A tyrosine on a helix, with lysines and a histidine-bearing loop nearby, marks this site on the target, bacterial ribosomal RNA small subunit methyltransferase H. Its partner here is a 94-residue minibinder. All structures and binding effects below are computed, with nothing measured.

Target sequence: MHHPVLLPEVINNLLIKKSGYYIDATFGEGGFAFEILKRGGKVLAIEWDEKQYQIGKVKYQKEIEEKRLKLINENFKKIKKIAQENNFFPVDGILFDLGISMKQLKESGRGFSFKKENEPLDMRISLKLKLKAADLINSLSQEKLYETFAKYSEEIHSLRLVENIILARAVKKIEKVKDLVEIIDKTLGKKDERAYQRIFQGLRITVNEEMENLKKGLEGAAAILNETGRIVVITFHSLEDRLVKNFVKNNNLHFLTKKPIVSKRFSYERSAKLRIISLN

Starting binder: SDKEELGDKVSGFVDDEDATDYSYVRDIIQEAANKLSKSDVLPALFFIRFNLKFAEEEVANSSSGEPDDDKERILEIYRIAIELLEERLAELNQ

In silico complex, binder last:
Amino acid sequence: MHHPVLLPEVINNLLIKKSGYYIDATFGEGGFAFEILKRGGKVLAIEWDEKQYQIGKVKYQKEIEEKRLKLINENFKKIKKIAQENNFFPVDGILFDLGISMKQLKESGRGFSFKKENEPLDMRISLKLKLKAADLINSLSQEKLYETFAKYSEEIHSLRLVENIILARAVKKIEKVKDLVEIIDKTLGKKDERAYQRIFQGLRITVNEEMENLKKGLEGAAAILNETGRIVVITFHSLEDRLVKNFVKNNNLHFLTKKPIVSKRFSYERSAKLRIISLN
Amino acid sequence: SDKEELGDKVSGFVDDEDATDYSYVRDIIQEAANKLSKSDVLPALFFIRFNLKFAEEEVANSSSGEPDDDKERILEIYRIAIELLEERLAELNQ
Repeated sequence: MHHPVLLPEVINNLLIKKSGYYIDATFGEGGFAFEILKRGGKVLAIEWDEKQYQIGKVKYQKEIEEKRLKLINENFKKIKKIAQENNFFPVDGILFDLGISMKQLKESGRGFSFKKENEPLDMRISLKLKLKAADLINSLSQEKLYETFAKYSEEIHSLRLVENIILARAVKKIEKVKDLVEIIDKTLGKKDERAYQRIFQGLRITVNEEMENLKKGLEGAAAILNETGRIVVITFHSLEDRLVKNFVKNNNLHFLTKKPIVSKRFSYERSAKLRIISLN
Repeated sequence: SDKEELGDKVSGFVDDEDATDYSYVRDIIQEAANKLSKSDVLPALFFIRFNLKFAEEEVANSSSGEPDDDKERILEIYRIAIELLEERLAELNQ
């Protein structure tokens, strides 16, 4: 069983009160939402992945029937609209646990992991998206590919990587996880799992428009937050963290602490940073 | 690789809000840049210039009009890195 990242820190900083209103913008497997419900909070939860949404509906059927949990299959960039349509505002706390779940990584069959060599290079969080990672990598211009890897993967070898991608796709479409890994290996002259992680992350961000979704989600969250409420954000890479910092500064909001809360309790928390945002 | 080390050092300073000792920043990036071969310097320079352009766009899009010390710090780190990479390139072309 997987513990939600930074669970005690998130739950403590949400300031859960009985009959309070909380949004879990990233429902995933429901771990945070469950802890909020246990403490008497009411939860509106958002999950963009249709498969995780359906699993959650079954798993938490009792809480949904009791009207303590409302689970919405949607992109959290629409958080303000969702809250308004469900008369679920102002809210006392909002959680963003960014990235993808371990179940998505290991079990989705969508090529999120470089270790799943035979999976299709898909990377869509929502299957309603029209273009898979393979579609993008085979069709994007040299300029857009460079942007993907230099900006979103922060990959210093991006120039050679893009050259090798274009050469490879001219011969045969890049369709599976292993196809991309082989191109990375050729580019670097070695196997490098940290490079795989960065490059797969950048492609995933591009497929799902993750930076734009986060920006719009935070804007919507701030607009529906109770004056004394908090937005709690877990980021997993520097681009996410930088976007959160810029958002707070640009909107005259406040961090509870100057530095993010980090944990070394588990290896899967190594890159995680927790920031708590208030209106005052 | 040496190019990866340079990228990691620059990124580490960019992400560290307390990285305001530019003499120290310069020393660390200089050490990493000095390791680069001629074939590595141009791709590294292109990469850092691309990220500077992105950071400059963020400053230009600020609606407040007030100084943002963290954004200016990030710009300075990239500019230091570019200066040192240009110096390295000049050394390698002699």

Each mutant is made from, and compared with, the best binder so far, called the working design.

Q: I need a binder at least as good as the starting one. Does F46K clear that bar?

A: Yes, it is predicted to surpass it, and becomes the working design. On binder helix 3, phenylalanine rests against the target's tyrosine, Y146. Lysine keeps that contact and also reaches target L159, perhaps because its long, flexible chain can lie along both.

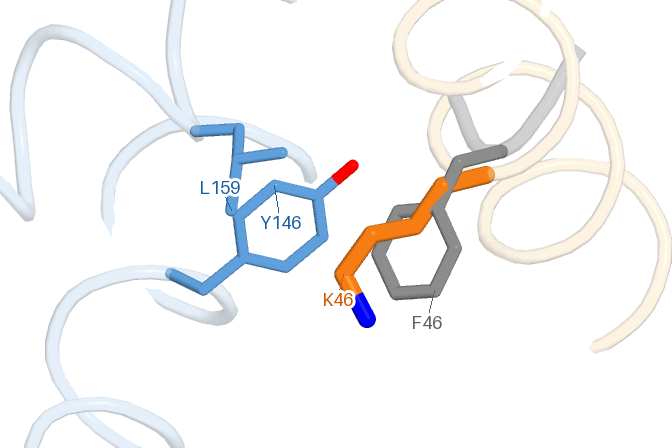
F46K beside target Y146 and L159, with the old side chain gray, the new one orange and target residues blue. These views use one predicted model apiece and draw its polar contacts as dashes; only those that persist from model to model count as bonds in the text.

Q: Would you expect F50W to improve, impair or maintain binding?

A: It likely impairs binding greatly, so F50 stays. This helix 3 phenylalanine nestles against target Y146, E147, A150 and K151. Tryptophan loses A150 and K151, suggesting that its larger ring fits poorly. A new hydrogen bond from binder K71 to target N246 does not compensate.

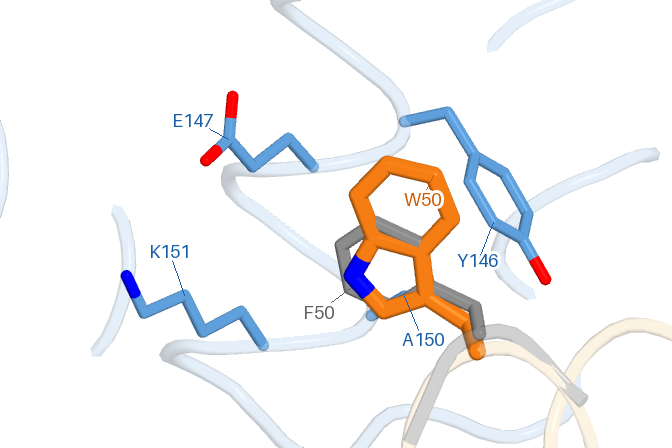
F50W with target Y146, E147, A150 and K151.

Q: May I ask whether E58Y loosens the binder's hold?

A: Yes, the predicted hold is reduced, and E58 stays. The helix 3 glutamate hydrogen-bonds to target N246, whereas tyrosine only leans against it. Salt bridges from binder E17 to target R275 and binder D70 to target K245 also disappear. These polar losses probably outweigh the ring's packing.

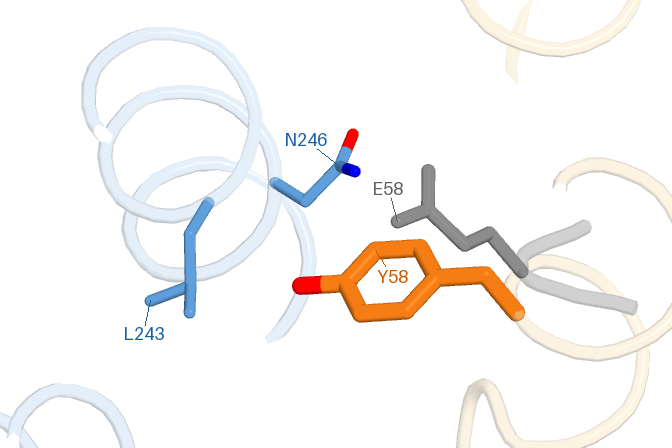
E58Y with target L243 and N246.

Q: My colleague thinks A44G+D68K binds more poorly than the working design. Do you agree?

A: Yes, far more poorly by prediction, and neither replacement is kept. Beforehand, A44 on binder helix 3 grazes target I156, and loop residue D68 touches target K249. The mutant cannot be placed reliably, so its contacts are unknown. Glycine may destabilize the helix and lysine may repel K249, but their effects cannot be separated.

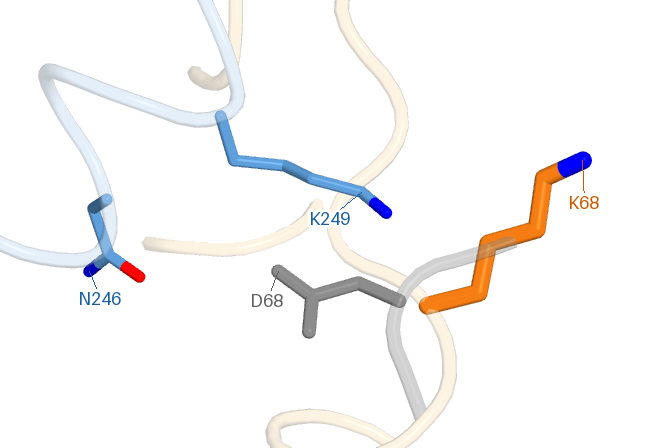
D68K with target N246 and K249, the mutant overlaid on the earlier design's pose.

Q: Does K71E at least match the working design?

A: Yes, it surpasses it in predicted binding and is carried forward. On binder helix 4, lysine lies against target N246, while glutamate forms a salt bridge with target K249. An acid plausibly suits this basic patch, although hydrogen bonds from binder E4 to target H157 and binder S62 to target N250 are lost.

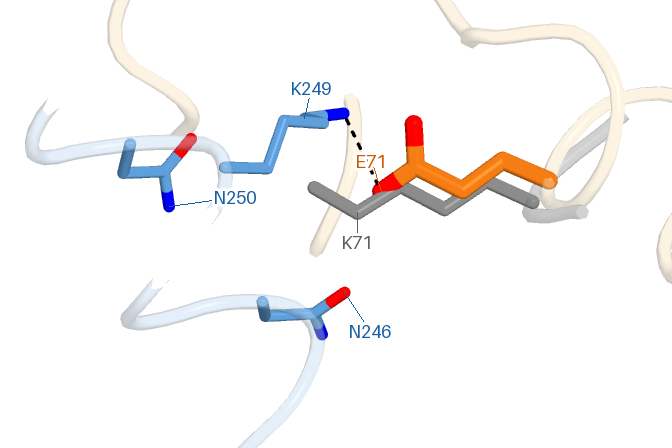
K71E with target N246, K249 and N250.

Q: What is your estimate for K3L: improved, impaired or maintained binding?

A: Likely improved, and the replacement is kept. Lysine on binder helix 1 touches target H157; leucine covers both I156 and H157, and binder E4 regains its hydrogen bond to H157. A compact nonpolar side chain appears to suit this target loop.

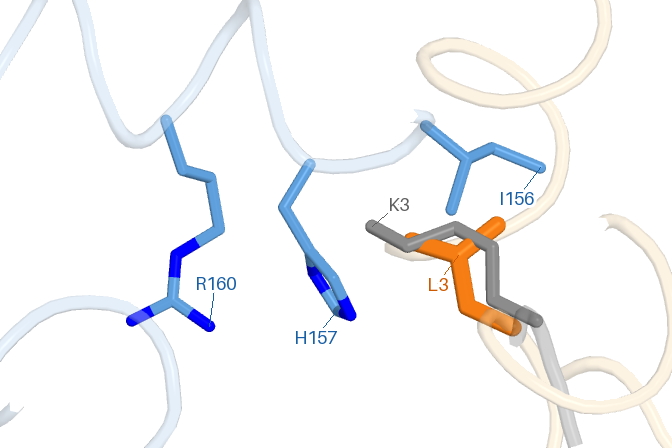
K3L with target I156, H157 and R160.

Q: Does E71R reduce how well the binder holds on?

A: No, the modelled hold is about the same, and E71 stays. Arginine trades the salt bridge with target K249 for a hydrogen bond to target N250, while binder S63 and E66 lose backbone hydrogen bonds. Charge alone therefore cannot explain glutamate's advantage over lysine; making a polar contact may matter more.

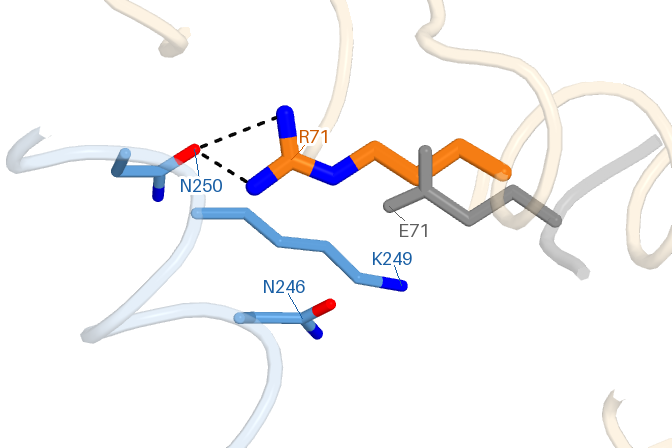
E71R with target N246, K249 and N250.

Q: Is S39D a poorer binder than the working design, as my colleague suspects?

A: No, predicted binding is comparable, and S39 stays. This helix 3 serine has no consistent partner here, while aspartate hydrogen-bonds through its backbone to target R160. Such a bond needs no particular side chain, which may explain why the acid adds little.

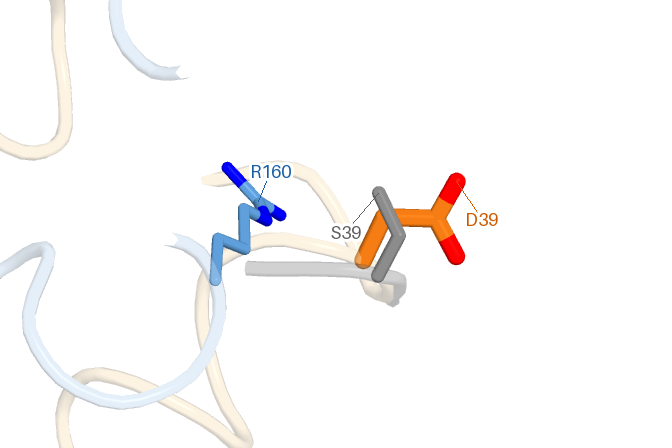
S39D with target R160.

Q: With the working design as the bar, does S1H clear it?

A: Yes, it is predicted to match it, though S1 stays. At the binder's N-terminus, serine brushes target H157 and K190. Histidine settles against K190, but binder E4 loses its hydrogen bond to H157, and the changes may cancel.

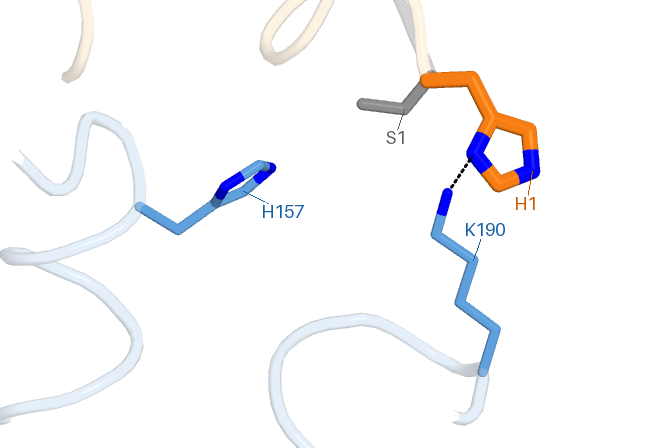
S1H with target H157 and K190.

Q: Should N51Q+F54E improve, impair or maintain binding?

A: It likely improves binding, and both helix 3 replacements are kept. Where asparagine only skims target A150, the longer glutamine hydrogen-bonds to its backbone. Glutamate preserves phenylalanine's contact with target K151 and adds a salt bridge to it. Elsewhere, binder D68 pairs with target K249, while binder E4 and E66 lose hydrogen bonds. Better polar matching may explain the gain, but neither replacement can be credited alone.

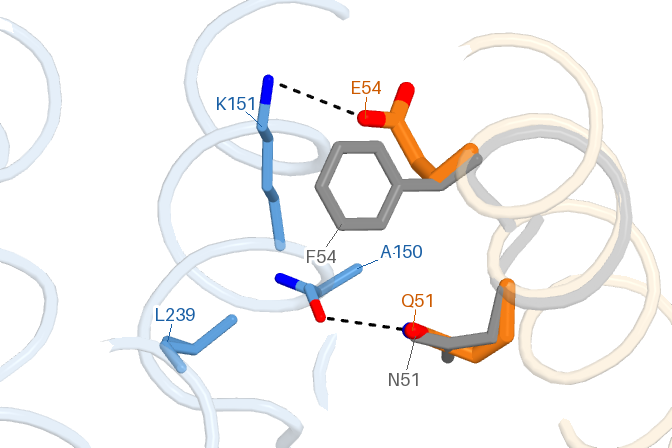
N51Q+F54E with target A150, K151 and L239.

Q: Could you tell me whether S63L weakens the hold?

A: No, the computed hold is essentially unaffected, and S63 stays. In this binder loop, both residues touch target N250 and hydrogen-bond to it through the backbone, so the side chain seems to matter little.

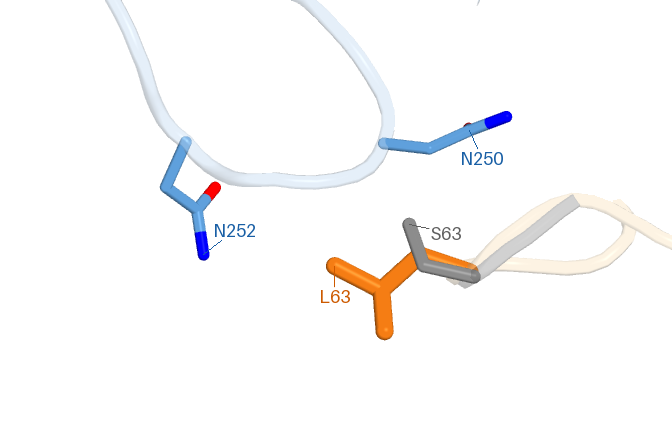
S63L with target N250 and N252.

Q: My colleague expects E4S to bind more poorly than the working design. Is that so?

A: No, it is predicted to bind more strongly, and is kept. The helix 1 glutamate touches target H157 and forms a salt bridge with target K190, but sits near the target's negative D192. Serine gives up the bridge, removes that likely repulsion and hydrogen-bonds to H157. Binder L6 also gains contact with target I156, and binder E66 recovers its backbone bond to target K249.

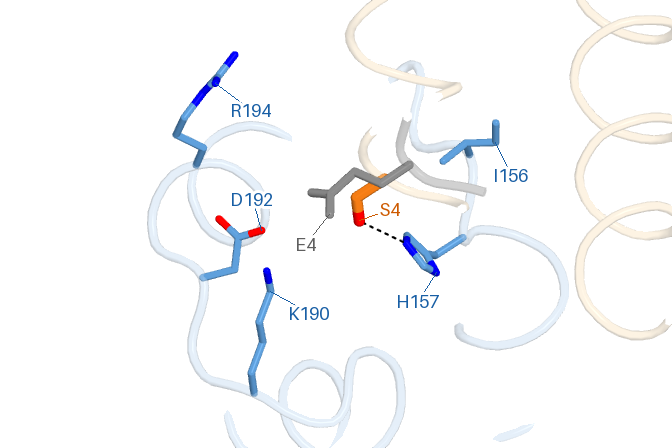
E4S with target I156, H157, K190, D192 and R194.

Q: I need to equal or beat the working design. Will K46V do?

A: Yes, it matches it by prediction, though K46 stays. Valine retains target Y146 but loses L159. Reaching L159 is thus unlikely to be the whole reason lysine beats phenylalanine; shedding the aromatic ring may count for more.

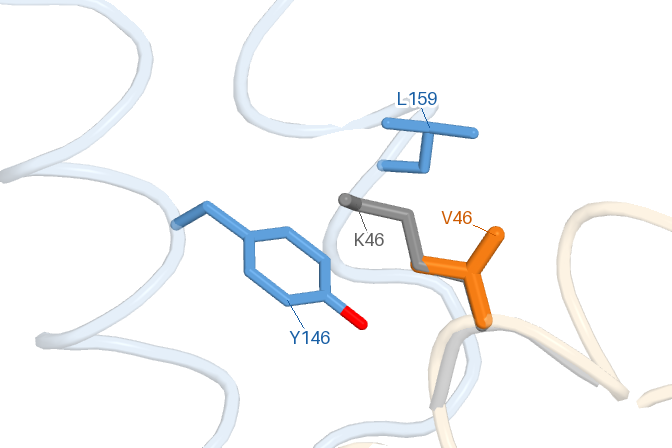
K46V with target Y146 and L159.

Q: Do you estimate that L3W improves, impairs or maintains binding?

A: It likely impairs binding, so L3 stays. Tryptophan keeps leucine's contacts with target I156 and H157, reaches R160 and adds a hydrogen bond to H157. These contacts do not explain the decline.

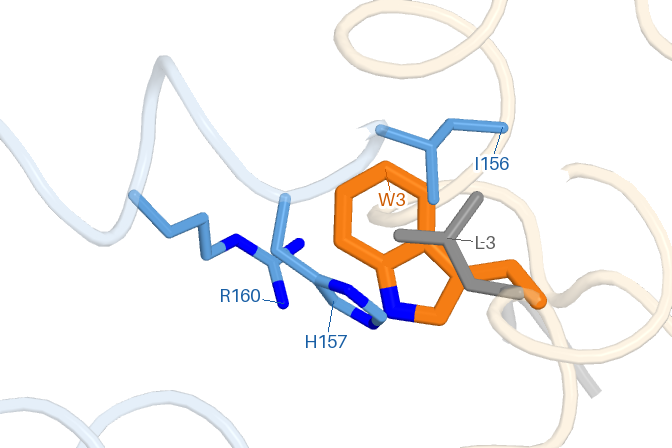
L3W with target I156, H157 and R160.

The best design overall carries K3L+E4S+F46K+N51Q+F54E+K71E and is predicted to bind far better than the start, with a confidently modelled interface.

Final binder: SDLSELGDKVSGFVDDEDATDYSYVRDIIQEAANKLSKSDVLPALKFIRFQLKEAEEEVANSSSGEPDDDEERILEIYRIAIELLEERLAELNQ

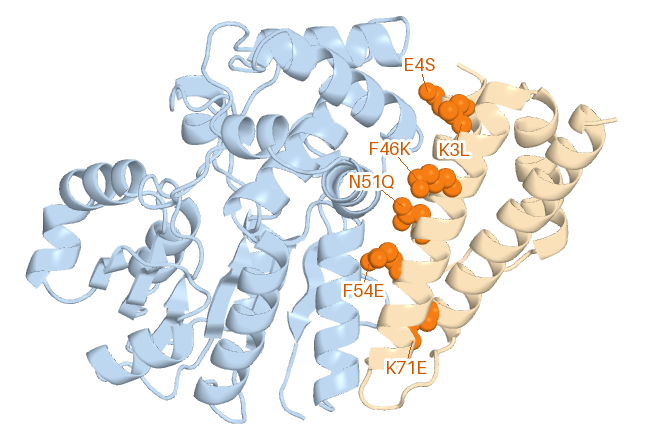
The final complex, with the target pale blue, the binder pale orange and side chains that differ from the start as orange spheres.

The predictions favor an interface centered on binder helix 3, with F47 and F50 covering the target surface from Y146 to I156. Around them, they prefer lysine or valine to phenylalanine at 46, the Q51 and E54 pair facing target A150 and K151, and a hydrogen-bonding glutamate at 58. On helix 1, they favor a moderate-sized nonpolar leucine at 3 and a small polar serine at 4, both against target H157. On helix 4, glutamate or arginine at 71 supplies a polar contact with target K249 or N250. They disfavor tryptophan at 3 or 50, tyrosine at 58, glutamate near target D192, and the combination A44G+D68K.